# Mutations in a minibinder against an ArsR family transcriptional regulator

The target is an ArsR family transcriptional regulator from Eubacteriales, or possibly one domain of it.

Target sequence: MPVFQPPGTINAQTHLPNEDLTLELADFYKVFGDCSRLRILFTLLDNELYVNEIAEILGMSQSAVSHQLRILRQHKLVKVKKEGKTSIYSLGDDHVYRILTQGLEHLSH

Starting binder sequence: HREFIDTAIWLLRTARVMFRRQVKKEQYDKLKRLIEIFYRIFEKRGAPKEFLRILERLYELTDAAPSSTKEELNRSIREVSKIIKRLEAMR

Computed backbone of the complex, before any changes:
């Protein structure tokens, strides 16, 4: 897996991550490689949302959405803010936003 | 046509939630960018013109939303809801 950097990278010689980091990165990408999780992440691109709003948008049960959000939160792809009895969800950080939008941009070409 | 229907419904429902909440201009700007991306995907994949017109209309409603009155947003919500109903019937 030595040279996946695209042409034009400032440092064309890239040191491969060690085996542990490579496995960790592969596991990270596998979390993105699920349609239900991707659908939830795409719904959160533009706003913070409550579970019932995510469920409405996706046509899923709230329990199914909550299950996927727990997985996404465990991997820090979403964050949650609790306000009393309700929880509002958003993307974990700008890196998650960029990964998702770059994937869409690639498919749009 | 199923893929175009499902994507359009998703974008329309997302916008409808945003109109109800009267979100900030920044959130509307992000949705406009997302609509532009899917417009290009629909074009590339040969979507019938009716789906392109739906995305164009949704872009217009989203672009107007930051400066819309509550009454104007309610009209937008009703228009979006009618489009969703038509698309759901086509599934």
């Amino acid at each position: 897996m030595p040279v996946f950097q695209p042409p034009g990278t400032i440092n064309a010689q890239t040191h491969l991550p060690n085996e542990d980091l490579t496995l960790e990165l592969a596991d990270f990408y596998k979390v993105f490689g699920d349609c239900s999780r991707l659908r939830i992440l795409f719904t959160l691109l533009d706003n913070e949302l409550y579970v019932n709003e995510i469920a409405e948008i996706l046509g899923m049960s709230q329990s199914a959405v909550s299950h996927q959000l727990r997985i996404l939160r465990q991997h820090k792809l979403v964050k949650v803010k609790k306000e009393g009895k309700t929880s509002i969800y958003s993307l974990g950080d700008d890196h998650v936003y960029r990964i998702l939008t770059q994937g869409l941009e690639h498919l749009s070409h | 046509h199923r893929e175009f229907i499902d994507t359009a419904i998703w974008l329309l429902r997302t916008a409808r939630v945003m109109f109800r909440r009267q979100v900030k201009k920044e959130q509307y700007d992000k949705l406009k960018r997302l609509i532009e991306i899917f417009y290009r995907i629909f074009e590339k994949r040969g979507a019938p013109k009716e789906f392109l017109r739906i995305l164009e209309r949704l872009y217009e409603l989203t672009d107007a939303a930051p400066s819309s009155t509550k009454e104007e947003l309610n009209r937008s919500i009703r228009e979006v809801s009618k489009i969703i109903k038509r698309l759901e019937a086509m599934r």

All structures, and whether each mutation helps or hinders binding, are computational predictions that have not been checked by experiment.

1. The binder's R40, in helix 2, forms a salt bridge with target E105. Mutating R to G at position 40 is predicted to leave binding about the same, and the starting design stays. Glycine makes no lasting contact with the target, which suggests that this salt bridge contributes little.

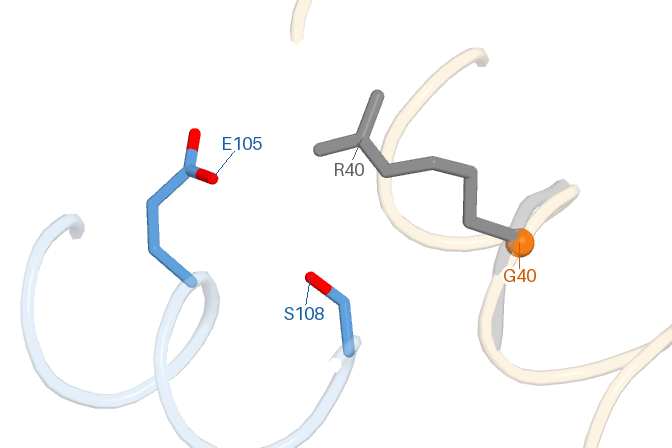
R to G at position 40, with the old residue in gray, the new one in orange and target E105 and S108 in blue. In every panel, a dashed line is a polar contact in that particular model; some don't hold up in repeat predictions, and the text doesn't count them.

2. This round combines M to I at position 18, in helix 1, with L to H at position 31, in helix 2. M18 grazes target D46 and N47, while L31 rests against D46. The pair is predicted to improve binding, and both mutations are carried forward. I18 only brushes N47, but H31 adds a hydrogen bond to D46, and binder Q27 now meets N47. A polar partner for the aspartate is a plausible benefit, although this round cannot separate the mutations.

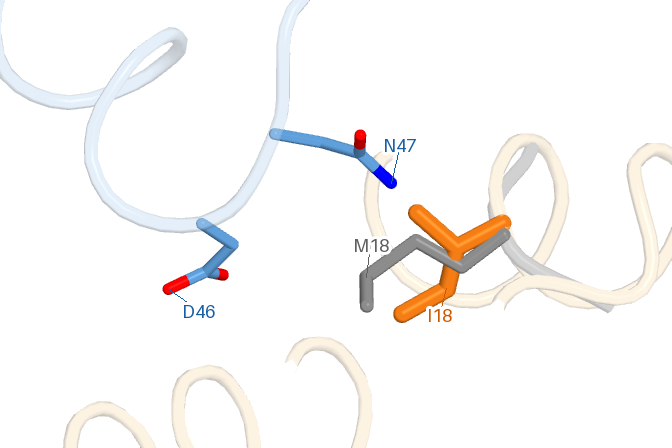
M to I at position 18, beside target D46 and N47.

3. R to Y at position 20 replaces a helix 1 arginine that pairs with target E56. Predicted binding is similar to that of the best design so far, so R20 remains. The tyrosine finds no stable partner. Binder R16 also pairs with E56, which may make the lost salt bridge dispensable.

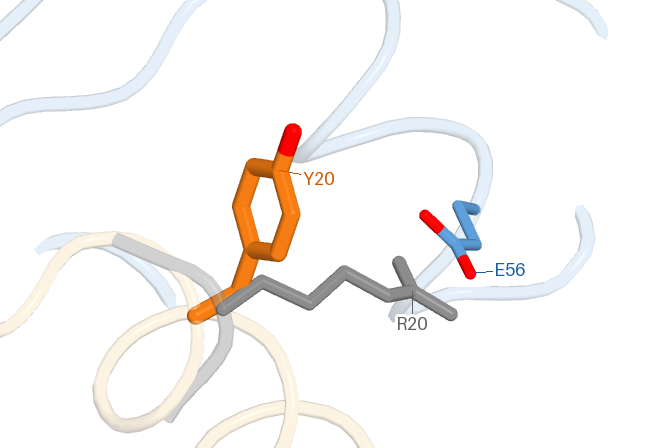
R to Y at position 20, with target E56.

4. In helix 1, R to I at position 13 changes a residue that lies against target I57 and hydrogen-bonds to its backbone. The variant is predicted to bind much more weakly and is discarded. Isoleucine touches target E56 and I57, but its side chain cannot donate a hydrogen bond. Nonpolar contact apparently does not replace the arginine's hold on the backbone.

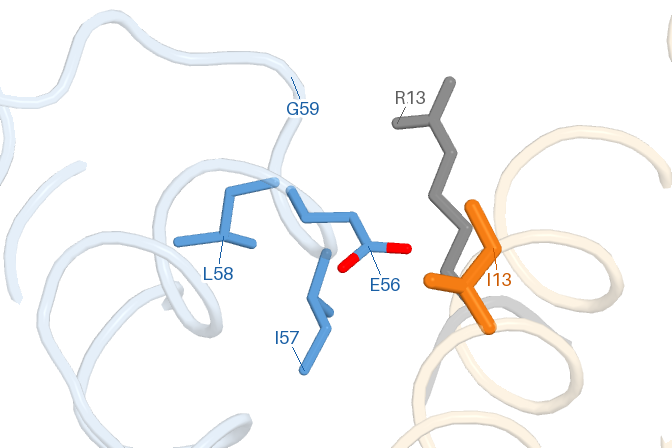
R to I at position 13, near target E56, I57, L58 and G59.

5. I to M at position 18 restores the starting residue where isoleucine skims target N47. This design is predicted to bind more tightly and becomes the best design so far. Methionine settles against N47, probably helped by its longer, more flexible side chain. H31 is now the only difference from the start, so the gain in round 2 can be assigned to it.

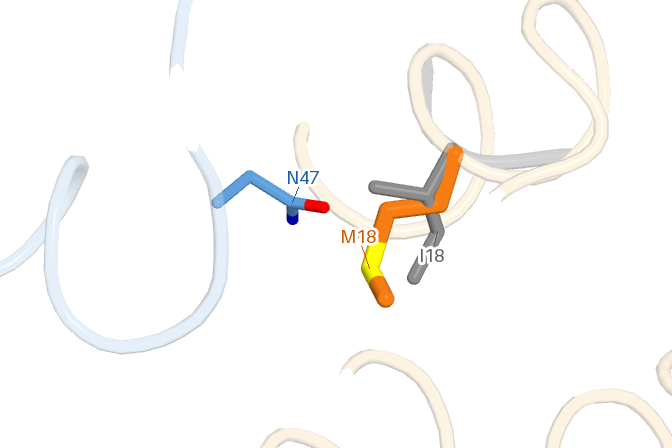
I to M at position 18, with target N47.

6. The binder's R33, in helix 2, has only marginal contact with target Y97. With R to Y at position 33, predicted binding is essentially unchanged, and the mutation is not kept. The tyrosine lies against target T101 and E105 and hydrogen-bonds to E105. Binder W10, R13 and H31 also gain contacts with target I57, E56 and D46, respectively. The contacts do not explain the absence of a gain.

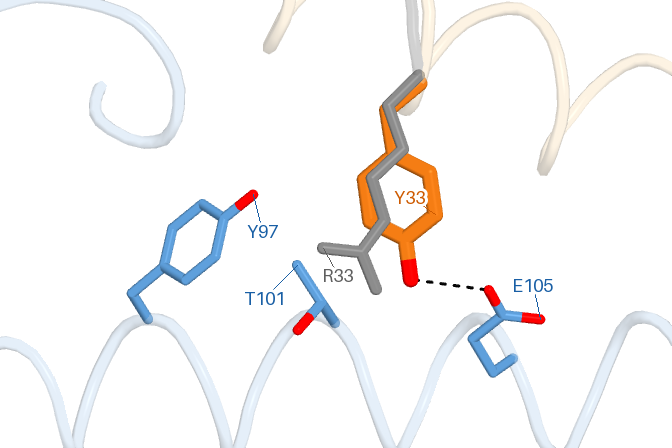
R to Y at position 33, among target Y97, T101 and E105.

7. V to H at position 17 alters a helix 1 residue seated against target E53 and I57. The mutation is predicted to impair binding severely, and valine stays. Histidine keeps both contacts and reaches target L49, but binder R16 loses its salt bridge to E56 and binder R21 its hydrogen bond to the E48 backbone. The larger, more polar ring probably disturbs the fit of its neighbors.

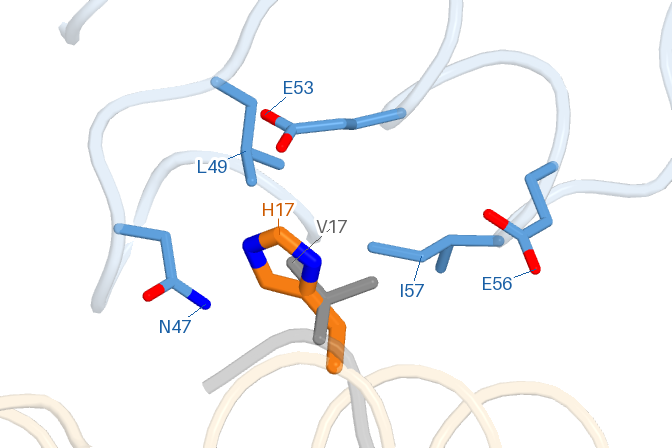
V to H at position 17, with target L49, E53, E56 and I57.

8. Helix 2 receives F to D at position 38 and K to P at position 44. F38 contacts target L104, and K44 lies along target H109 and hydrogen-bonds to its backbone. The double mutant is predicted to bind far more weakly and is dropped. Neither new residue holds the target, and binder M18 leaves N47, although binder Q27 gains contact with D46. A charge facing leucine and a helix-disrupting proline could each be responsible.

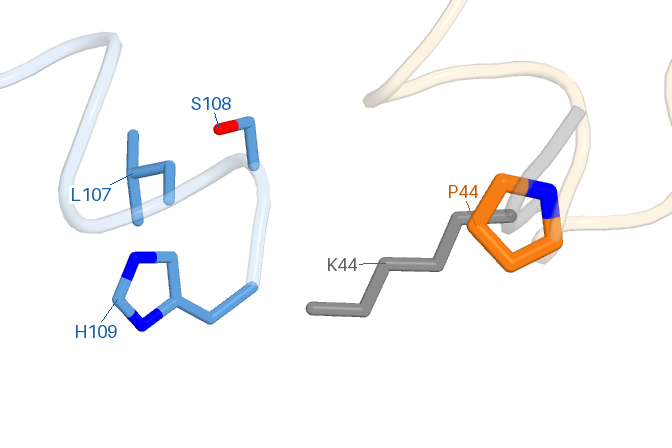
K to P at position 44, near target L107, S108 and H109.

9. I to K at position 37 replaces a helix 2 side chain that sits against target L104 and E105. It is predicted to impair binding and is not retained. Lysine still touches L104 and forms a salt bridge with E105, while binder R40 loses its own. The design seems to trade one ion pair for another while giving up a branched hydrophobic neighbor for L104.

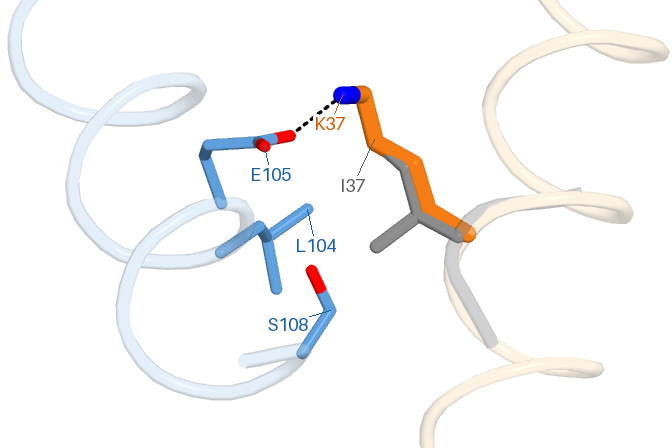
I to K at position 37, with target L104, E105 and S108.

10. V to H at position 17 is paired with H to N at position 31. The valine contacts target E53 and I57, and the histidine at 31 touches and hydrogen-bonds to target D46. Much weaker binding is predicted, and neither mutation is kept. H17 again reaches target L49, while N31 disengages. Binder R20 loses its bridge to E56 and binder R21 its bond to E48, although binder R13 and Q27 gain bonds to the target backbone. Given round 7, H17 could account for the loss, leaving the effect of N31 uncertain.

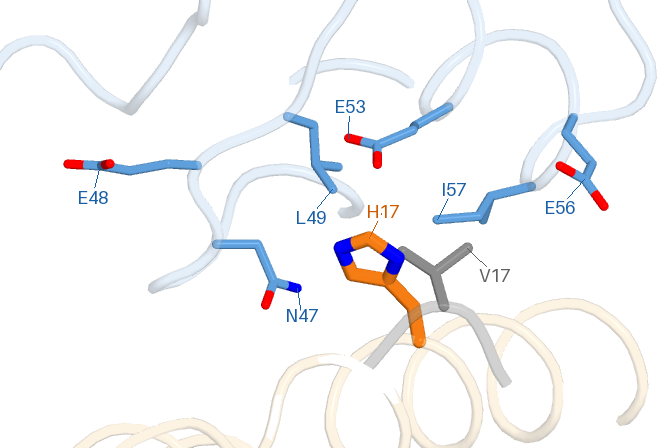
V to H at position 17, amid target E48, L49, E53, E56 and I57.

11. In the best design so far, Q27 of helix 2 only brushes target D46 and N47. Q to N at position 27 is predicted to improve binding and is carried forward. Asparagine hydrogen-bonds to the D46 backbone and to N47, and binder M18 shifts its contact from N47 to D46. Shortening the side chain by one methylene probably aligns the amide better with this target loop.

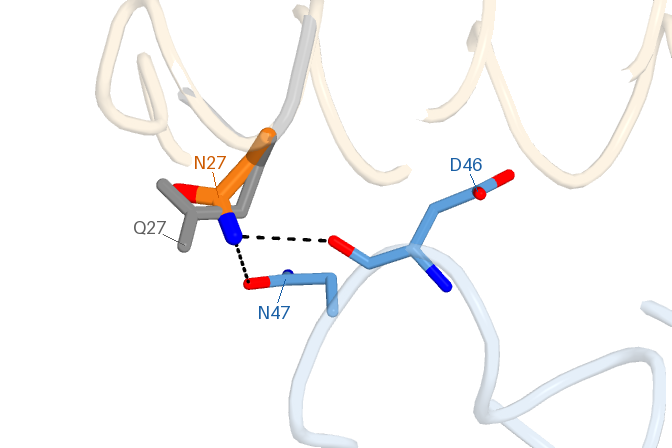
Q to N at position 27, beside target D46 and N47.

12. H to Y at position 31 exchanges the ring that touches and hydrogen-bonds to target D46 for a larger one. The result is predicted to bind much more weakly, so H31 remains. Tyrosine stays against D46 without the hydrogen bond. Bonds from binder W10 to target T43 and from binder N27 to target N47 also disappear, and binder M18 returns to N47. The site appears to need histidine's particular size and bonding geometry.

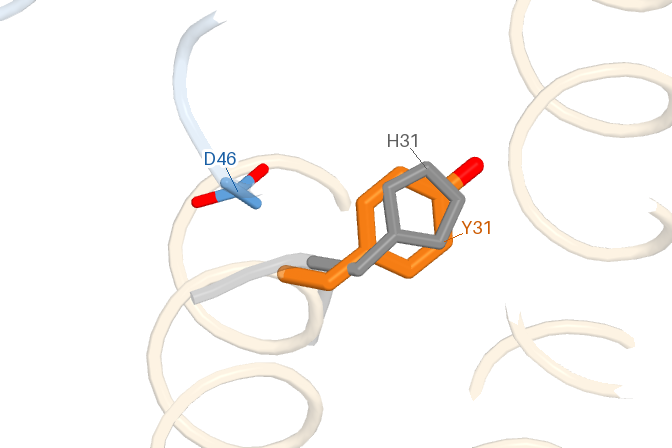
H to Y at position 31, with target D46.

13. The binder's K30, in helix 2, lies against target D46 and Y97. Changing K to H at position 30 is predicted to impair binding, and lysine stays. Histidine touches the same residues, but contacts lapse between binder W10 and target T43 and between binder I41 and target L107. A flexible, positively charged side chain may suit the acidic D46 better than a mostly neutral ring.

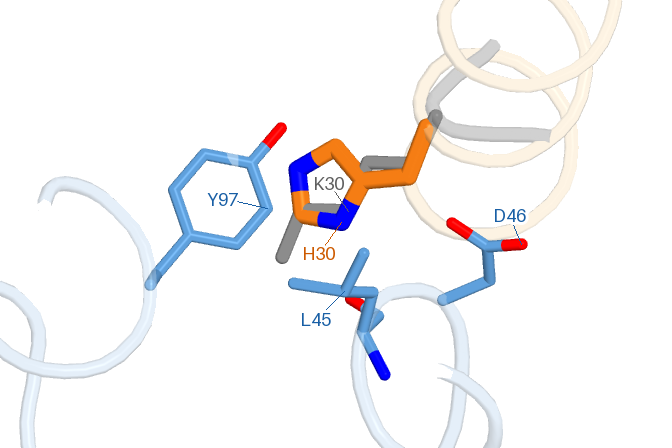
K to H at position 30, near target L45, D46 and Y97.

14. This round joins K to N at position 30 with R to Y at position 33. K30 contacts target D46 and Y97, whereas R33 now has no consistent partner. The variant is predicted to bind more weakly and is set aside. N30 retains only D46, and binder W10 again loses its packing against target T43. Y33 touches target T101 and hydrogen-bonds to E105, and the backbone of binder H31 bonds to D46. Rounds 6 and 13 make loss of the lysine the likelier cause.

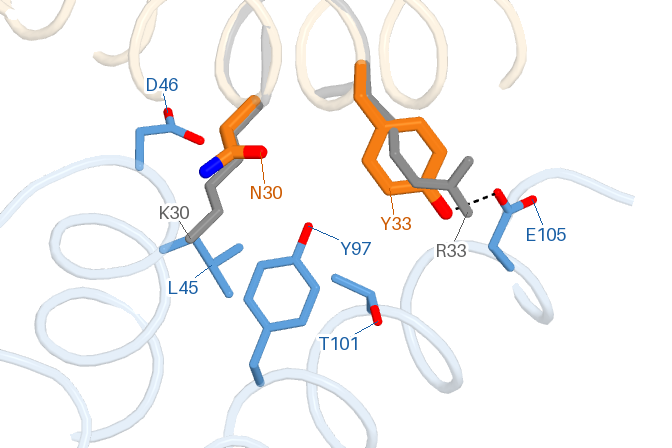
K to N at position 30 and R to Y at position 33, with target D46, Y97, T101 and E105.

15. T to I at position 14, in helix 1, accompanies R to Y at position 33. T14 grazes target D46 and I57, and R33 is unengaged. Together the mutations are predicted to improve binding, and both enter the best design so far. I14 rests against I57, while Y33 lies on target T101 and E105 and hydrogen-bonds to E105. Since Y33 alone makes little difference in round 6, the hydrophobic contact with I57 is a plausible cause, but I14 is not tested alone and the two may cooperate.

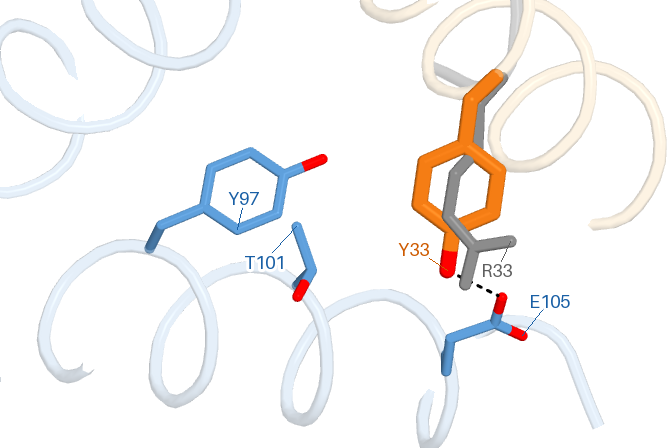
R to Y at position 33, beside target Y97, T101 and E105.

16. V to R at position 17 puts a long, charged side chain where valine meets target E53 and I57. It is predicted to impair binding greatly and is rejected. Arginine touches target L49 and forms a salt bridge with E53, but leaves I57. Binder R16 and R20 lose their bridges to E56, and binder N27 its bond to N47. As with histidine, extra bulk here seems to unsettle the surrounding interface.

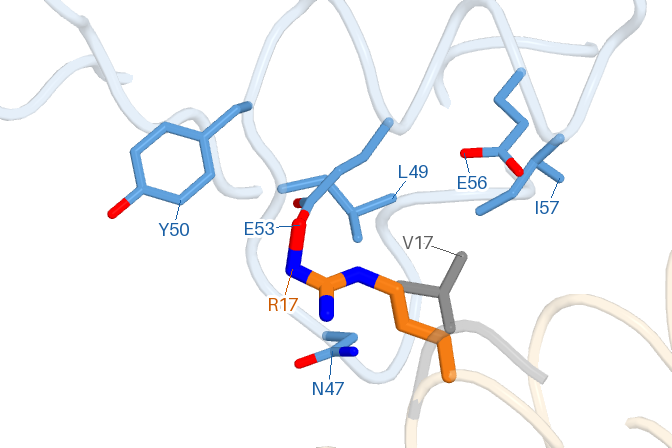
V to R at position 17, among target N47, L49, E53, E56 and I57.

17. K to A at position 30 trims the side chain that contacts target D46 and Y97. Weaker binding is predicted, and K30 is retained. Alanine reaches only D46, and binder W10 no longer nestles against target T43. All three replacements of this lysine remove a positive charge near D46, which may be their shared cost.

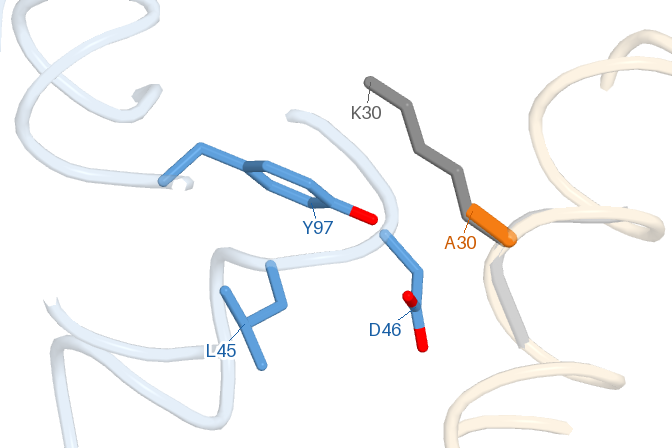
K to A at position 30, with target L45, D46 and Y97.

18. Helix 1 receives I to K at position 14 and V to Y at position 17. Both old residues contact target I57, and V17 also meets E53. The design is predicted to bind far more weakly and is discarded. K14 touches target T43 and I57, bonds to the T43 backbone and pairs with D46, while Y17 keeps the valine's partners. However, binder R16 loses its bridge to E56 and binder N27 its bond to N47. Crowding at position 17 would fit earlier rounds, though K14 may contribute.

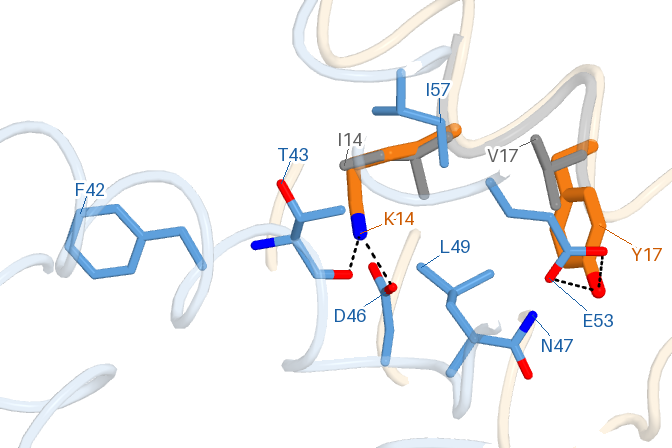
I to K at position 14 and V to Y at position 17, with target T43, D46, E53 and I57.

19. A to L at position 8, in helix 1, is combined with V to S at position 23, in a binder loop. A8 has no regular contact with the target, and V23 skims target N47. No appreciable change in binding is predicted, and neither mutation is adopted. L8 remains unengaged, and S23 hydrogen-bonds to N47. Binder M18 loses its contact with target D46, possibly offsetting the new bond.

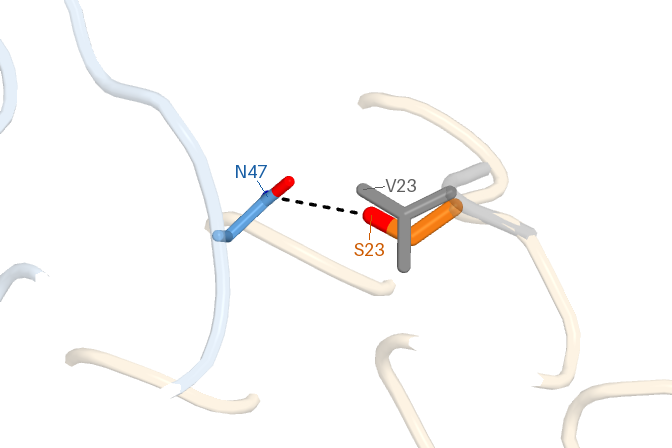
V to S at position 23, beside target N47.

The best design overall is that of round 15. It carries T to I at position 14, Q to N at position 27, L to H at position 31 and R to Y at position 33. Its interface is modelled with confidence, and it is predicted to bind much more tightly than the starting design.

Final binder sequence: HREFIDTAIWLLRIARVMFRRQVKKENYDKHKYLIEIFYRIFEKRGAPKEFLRILERLYELTDAAPSSTKEELNRSIREVSKIIKRLEAMR

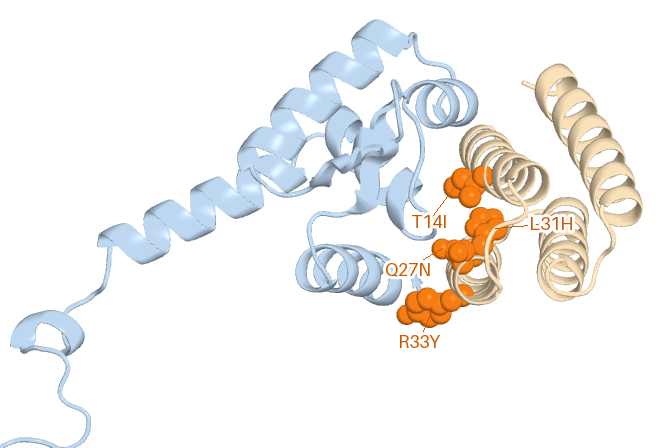
The final complex, with the target in pale blue, the binder in pale orange and the side chains that differ from the start as orange spheres.

Around target I57, the predictions favor an arginine at binder position 13 to bond with the backbone, a compact valine at 17 and probably a hydrophobic isoleucine at 14. At the target loop containing D46 and N47, they favor closely fitted polar groups, namely histidine at binder position 31 and asparagine at 27, supported by lysine at 30 and methionine at 18. Beside target L104, isoleucine is preferred to lysine at binder position 37. Binder F38 and K44 are worth preserving, although they are changed only together. Binder W10, R16, R21, L34 and I41 also line the modelled interface but are untested, whereas positions 20, 33 and 40 each tolerate the replacement tried.

The predictions disfavor larger residues at binder position 17, tyrosine at 31, loss of R13 or K30, and aspartate at 38 combined with proline at 44. They also caution against judging a mutation by its own new contacts, because an added salt bridge or hydrogen bond often brings no predicted gain when neighboring residues lose theirs.